# Mutational study of a nanobody against a Thermofilaceae GST N-terminal domain-containing protein

The nanobody covered a helix and its neighbouring loops and strands on the target, a GST N-terminal domain-containing protein from Thermofilaceae. This surface combined leucine and tryptophan side chains with several glycines and acidic residues.

Target sequence: MFKRNGAVGILFVDGGEESKRLLTKFSVSKLLEKLKVVDVSKNGLRGWLLLEYGTTEVPLLVTEDAVLSDPKSIEEYVEKLRKQ

Starting nanobody: QVQLVESGGGLVQAGGSLRLSCAASGFTFSDYHMAWFRRAPGKEREFVAAISASGGSTYYADSVKGRFTISRDHAKNTVSLQMNSLRPEDTAVYYCAARDPNAPLSPFGGDLIYWGQGTRVTVSA

The two are predicted to dock like this:
Amino acid sequence: MFKRNGAVGILFVDGGEESKRLLTKFSVSKLLEKLKVVDVSKNGLRGWLLLEYGTTEVPLLVTEDAVLSDPKSIEEYVEKLRKQ
Amino acid sequence: QVQLVESGGGLVQAGGSLRLSCAASGFTFSDYHMAWFRRAPGKEREFVAAISASGGSTYYADSVKGRFTISRDHAKNTVSLQMNSLRPEDTAVYYCAARDPNAPLSPFGGDLIYWGQGTRVTVSA
Repeated sequence: MFKRNGAVGILFVDGGEESKRLLTKFSVSKLLEKLKVVDVSKNGLRGWLLLEYGTTEVPLLVTEDAVLSDPKSIEEYVEKLRKQ
Repeated sequence: QVQLVESGGGLVQAGGSLRLSCAASGFTFSDYHMAWFRRAPGKEREFVAAISASGGSTYYADSVKGRFTISRDHAKNTVSLQMNSLRPEDTAVYYCAARDPNAPLSPFGGDLIYWGQGTRVTVSA
């Protein structure tokens, strides 16, 4: 379960500009610590994303309730973690 | 019962071609993302190719890109792997895999994958 280690979801990233942008944004706001971050640049992990979630596109946020592939939707979700 | 049955393996010379097929039953085929993996003797299973449920997205391991093509046929409930320009290092047991669309969302949900029994491919030098 995602919440076992305090993370509310996993953010899949690569070295692309959108991934870097989100990582910086969430790190500066200290929201990144609420997520597990997985770099899919390593061999085979993108194939697993396609099998598991139907997409190879990153950044991708997977939570208990949702799979979010749109950067704006990811930003909105993560910003809500700041609130009560 | 969910079943995945691979076929089309065999012995082929380097530079040759084979077409693998995976017959799927026991589930709504069009809902499932599908993949091929392979395991060479003494090695861990490695990803080969995947195709989304709709067939709109595909992805290939670097080692097979340009030589292998994954496709699906919703009328026949099959996923195929066309393997061209085969090399001795492609020798392996090839497995068909399907992701259960009703399984809980999990970033490490590999244990929610159905696997076939495999079909052997041997590429001689």

Numbering is sequential along each chain and follows no antibody scheme. Initially, the nanobody's framework, CDR1 and CDR2 lay around target R46 to T56. In CDR3, R99 formed a salt bridge with target E52, while P107 and F108 reached target I10. All structures and effects on binding were computed, and are plausible estimates rather than measurements. Each round tested a mutation against the reference, the best design up to that point.

## 1. R99->L

The CDR3 mutation R99->L was predicted to impair binding and was discarded. Arginine had rested against target L51 and paired with the charge of E52, which leucine cannot do. The variant could not be placed reliably, so the missing salt bridge is only an inferred cause.

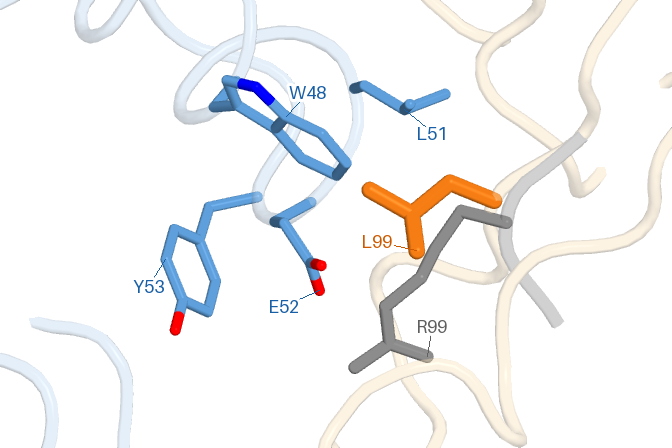
R99->L laid onto the earlier pose, with the old side chain gray, the new one orange and target W48, L51, E52 and Y53 blue. These views use one predicted model apiece and draw its polar contacts as dashes; a bond that most other predictions lack is treated as absent in the text.

## 2. A50->L

A50->L, in CDR2, gave a predicted gain and became the reference. Alanine had touched target L50, whereas leucine reached target G47 and L51, plausibly filling the space beside a glycine with hydrophobic bulk.

The pose also shifted, which may have contributed. Binder H33 left target L51 and G54 for target L50, and binder F47 gained target G44 and W48. Binder R99 now hydrogen-bonded to the backbone of target L51 and E52 in place of its salt bridge.

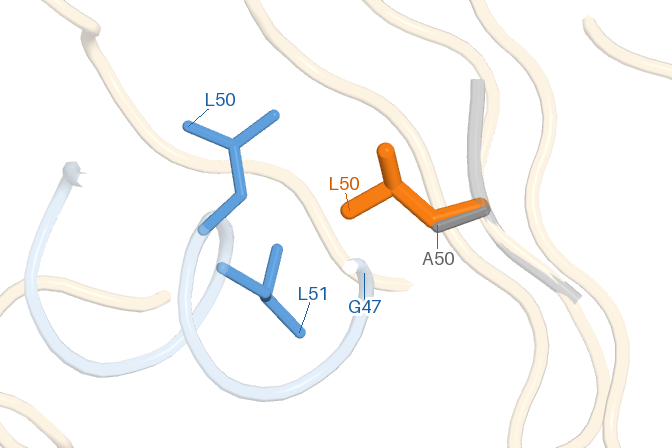
A50->L, with the old binder laid onto the new pose, beside target G47, L50 and L51.

## 3. Y59->S

With Y59->S in CDR2, the nanobody was far less likely to bind, by the model, and tyrosine was kept. Its ring had lain against target R46 and G47. Serine is probably too short to cover this stretch of helix, and no dependable pose emerged.

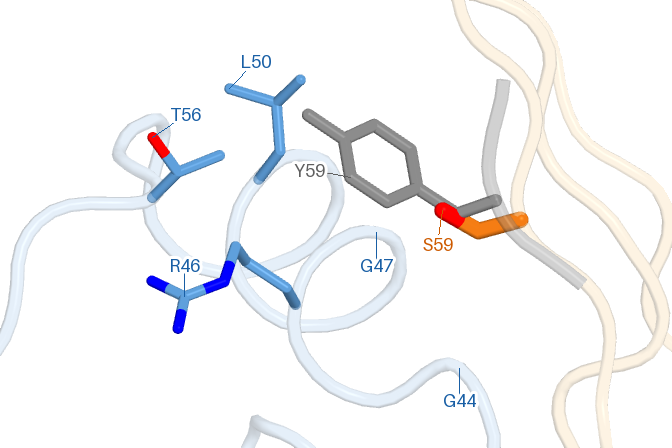
Y59->S near target G44, R46, G47, L50 and T56.

## 4. R99->L

Repeated on the reference from round 2, R99->L caused a large predicted loss and was again rejected. Besides its hydrogen bonds to the target backbone, arginine had contacted target L51, Y53 and G54. The variant's placement was uncertain, but both failures suggest a need for a long side chain that donates hydrogen bonds.

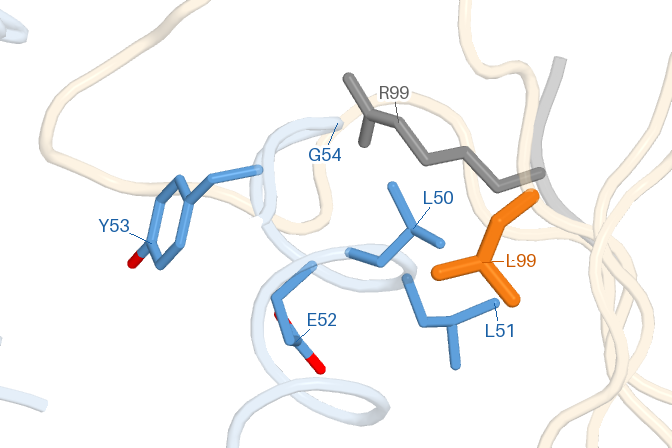
R99->L laid onto the earlier pose, with target L50 to G54.

## 5. L105->F

L105->F, in CDR3, was predicted to impair binding, and the reference stood. Phenylalanine kept leucine's contact with target V67 but exchanged G54 for Y53. Binder R99 meanwhile lost its contact with target G54 and its hydrogen bond to the E52 backbone, suggesting that the rigid ring disturbed nearby interactions.

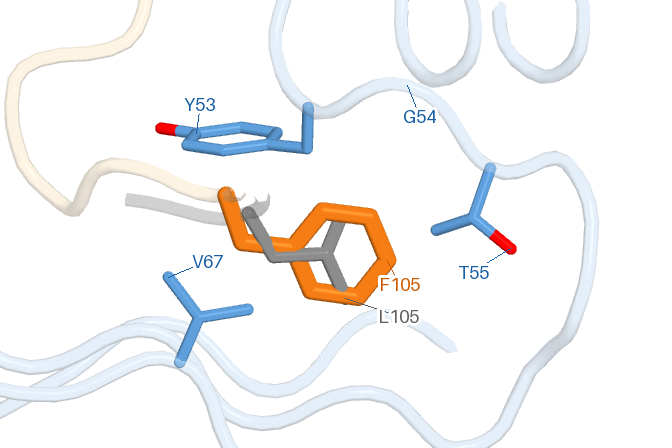
L105->F among target Y53, G54, T55 and V67.

## 6. S106->Y

A predicted loss followed S106->Y in CDR3, so serine stayed. It had only grazed target Y53 and V67, whereas tyrosine lay against D65 and A66 and hydrogen-bonded to the D65 backbone. However, binder P107 lost target V67, a cost that may have outweighed the additions.

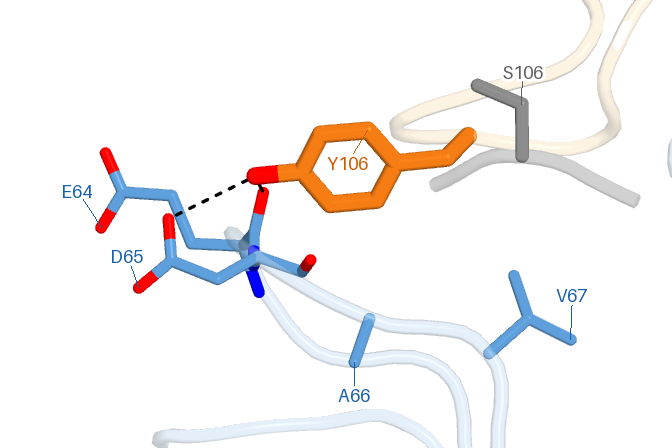
S106->Y beside target E64, D65, A66 and V67.

## 7. I113->T

I113->T, in CDR3, made binding less likely by the model and was dropped. Isoleucine had leaned on target L51 and E52; threonine kept only L51, adding a hydrogen bond to its backbone. Binder L50 gained target L50, but binder R99 lost target Y53 and G54, and binder P107 lost target E64. The larger, nonpolar isoleucine probably seated CDR3 better.

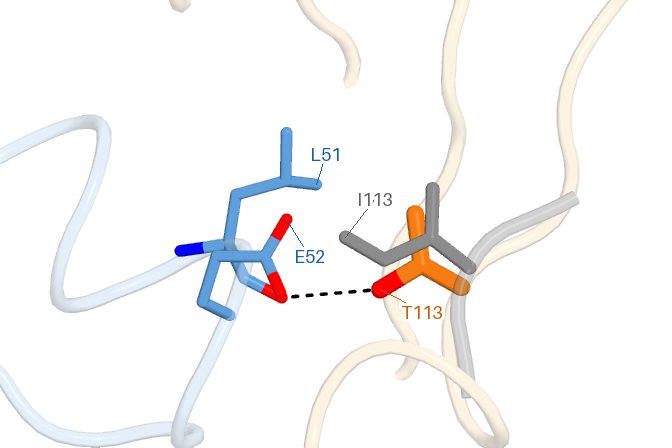
I113->T next to target L51 and E52.

## 8. I113->D

I113->D was predicted to impair binding severely and was not adopted. The model found no convincing arrangement for the variant. In the reference pose, aspartate would replace isoleucine's packing with a negative charge beside the target's hydrophobic L51 and acidic E52, a likely mismatch with both.

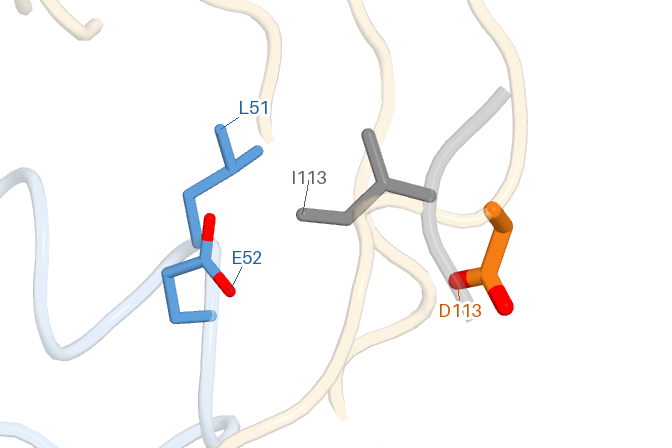
I113->D laid onto the earlier pose, with target L51 and E52.

## 9. A35->Y

The CDR1 mutation A35->Y produced a large predicted loss, leaving the reference unchanged. Alanine had sat directly against target L51, and the variant had no reliable pose. A space suited to a methyl group presumably could not hold an aromatic ring.

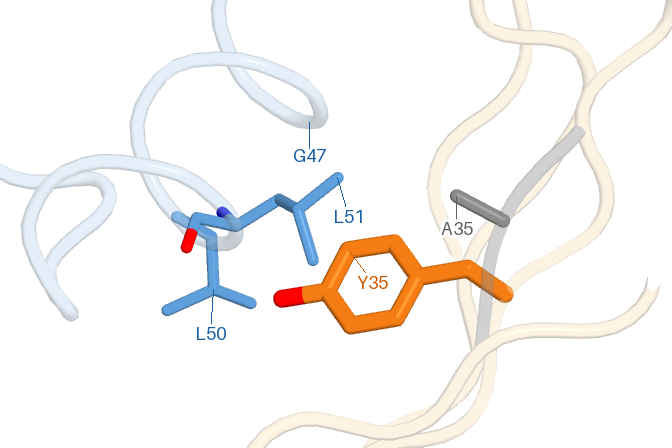
A35->Y near target G47, L50 and L51.

## 10. L105->M

L105->M was predicted to improve binding and was carried forward. Methionine retained target V67 and touched T55 instead of G54. Its flexible, unbranched chain may fit between these target loops better than either branched leucine or rigid phenylalanine.

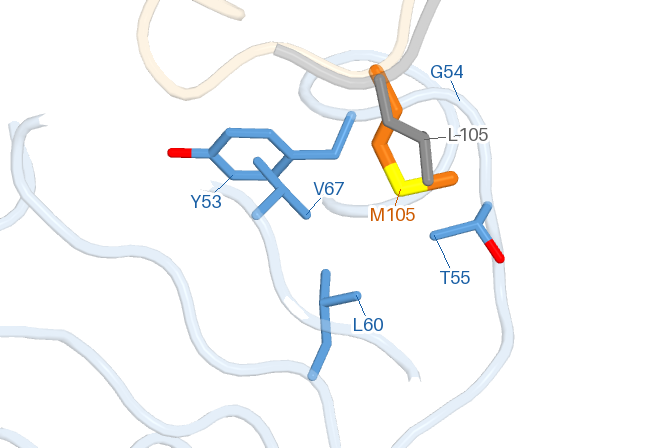
L105->M among target Y53, G54, T55, L60 and V67.

## 11. P107->A

P107->A, in CDR3, brought a predicted loss and was set aside. Proline had fitted against target E64 to V67, while alanine only skimmed V62, T63, E64 and V67. Binder M105 gained target Y53, but the backbone of binder G110 lost its hydrogen bond to target E52. Proline probably supplied both contact surface and loop shape.

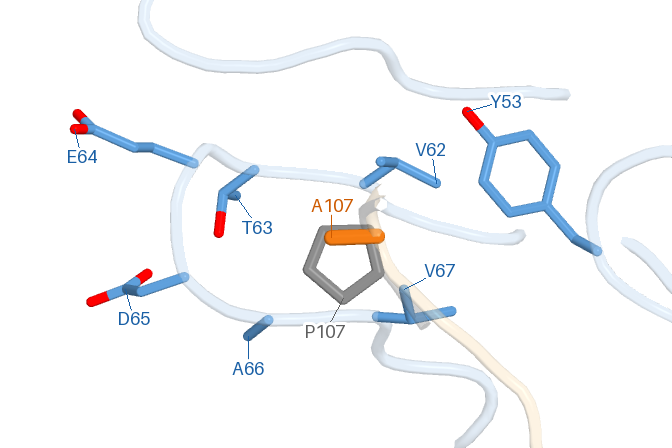
P107->A with target Y53 and V62 to V67.

## 12. S106->G

By the model, S106->G left the nanobody less likely to bind, and it was rejected. Glycine, like serine, made only marginal contact with target Y53 and V67. As in round 6, binder P107 lost target V67, so serine may serve mainly to position its neighbour.

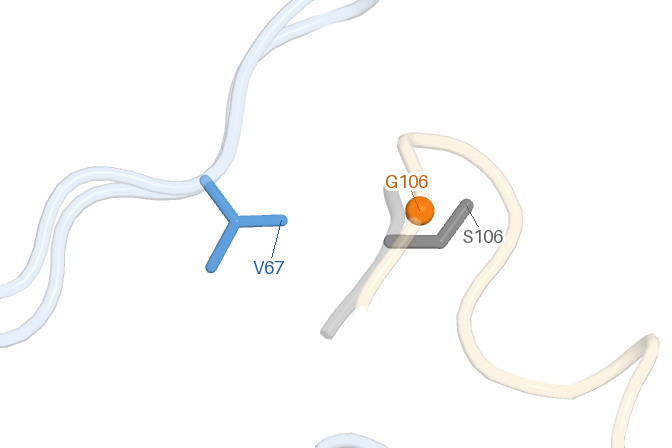
S106->G beside target V67.

## 13. Y59->W

Y59->W left predicted binding about the same, so the reference was retained. Tryptophan preserved the contacts with target R46 and G47 and extended to target L50 and T56. Taken with the serine result, this suggested that an aromatic face mattered here, while further coverage added little.

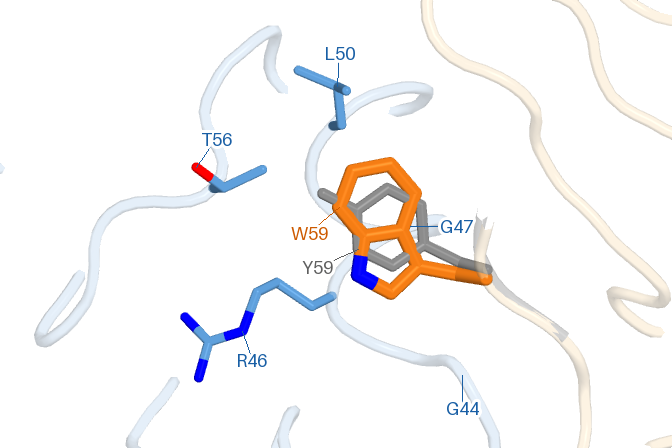
Y59->W near target G44, R46, G47, L50 and T56.

## 14. S106->F

S106->F was predicted to impair binding and was discarded. Light contact with target Y53 and V67 gave way to similarly light contact with A66 and V67, which did not explain the loss. Since glycine and both aromatics fared worse, serine may best suit the loop's conformation.

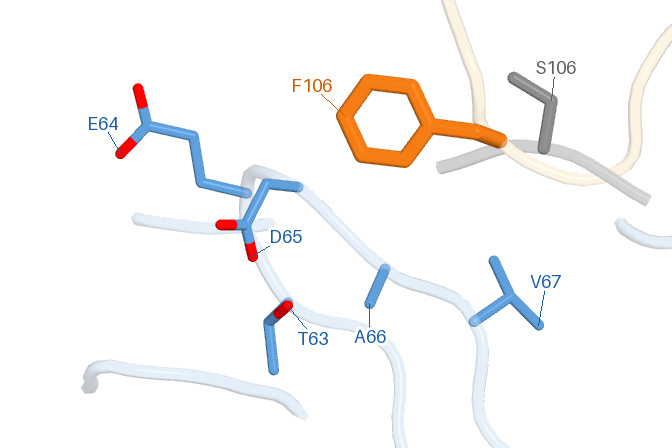
S106->F alongside target T63 to V67.

## 15. P101->A

The CDR3 mutation P101->A yielded a predicted gain and entered the reference. Neither residue touched the target consistently, and binder P107 lost target E64, so the contacts offered no explanation. Removing proline's backbone constraint may have let the loop settle more favourably.

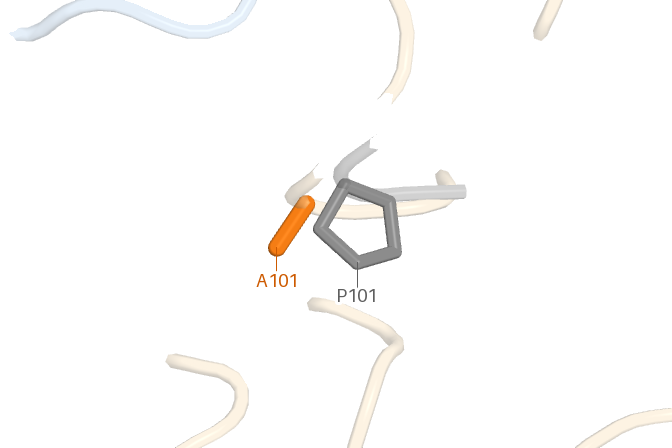
P101->A, with no target residue close enough to be drawn.

## 16. F108->L

Predicted binding was essentially unchanged by F108->L in CDR3, and phenylalanine was kept. It had only brushed target E64, and leucine made no lasting contact, although binder F47 gained target M1. Position 108 appeared peripheral in this pose.

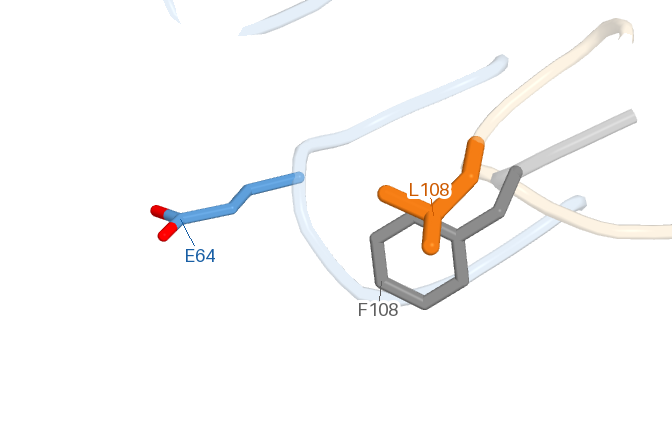
F108->L near target E64.

## The resulting design and the target's preferences

The best design carried A50->L + P101->A + L105->M. It had a confidently modelled interface and was far more likely to bind than the starting nanobody, by the model.

Final nanobody: QVQLVESGGGLVQAGGSLRLSCAASGFTFSDYHMAWFRRAPGKEREFVALISASGGSTYYADSVKGRFTISRDHAKNTVSLQMNSLRPEDTAVYYCAARDANAPMSPFGGDLIYWGQGTRVTVSA

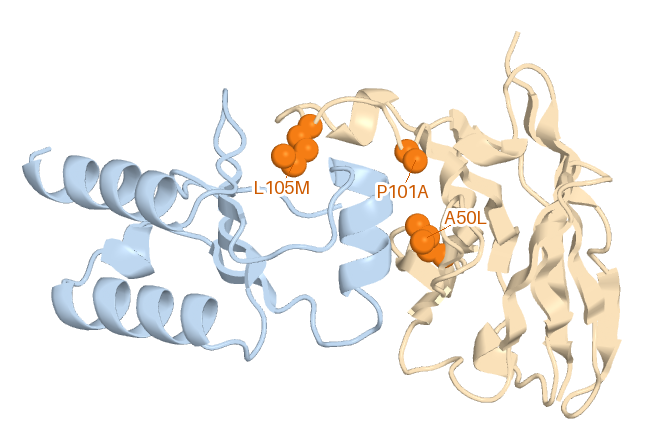
The whole final complex, with the target pale blue, the binder pale orange and the side chains of A50->L + P101->A + L105->M as orange spheres.

The predictions favour a hydrophobic surface around target G47, W48 and L51, supplied by binder A35, F37, F47, L50 and I113. Size appears to matter locally: binder position 35 favoured alanine over tyrosine, position 50 benefited from leucine, and position 59 favoured an aromatic ring over target R46 and G47. Binder Y60 and D62 added hydrogen bonds to target G44 and N43, although no framework position was tested.

In CDR3, the predictions favour arginine at 99 to engage the target backbone, flexible methionine at 105, and S106 followed by P107 near target V67. Alanine is preferred to proline at 101, and position 108 tolerates leucine. The changes to avoid, by the model, are bulk at 35, a short side chain at 59, loss of the hydrogen-bond donor at 99, aromatic rings at 105 or 106, glycine at 106, alanine at 107, and polar or especially acidic residues at 113.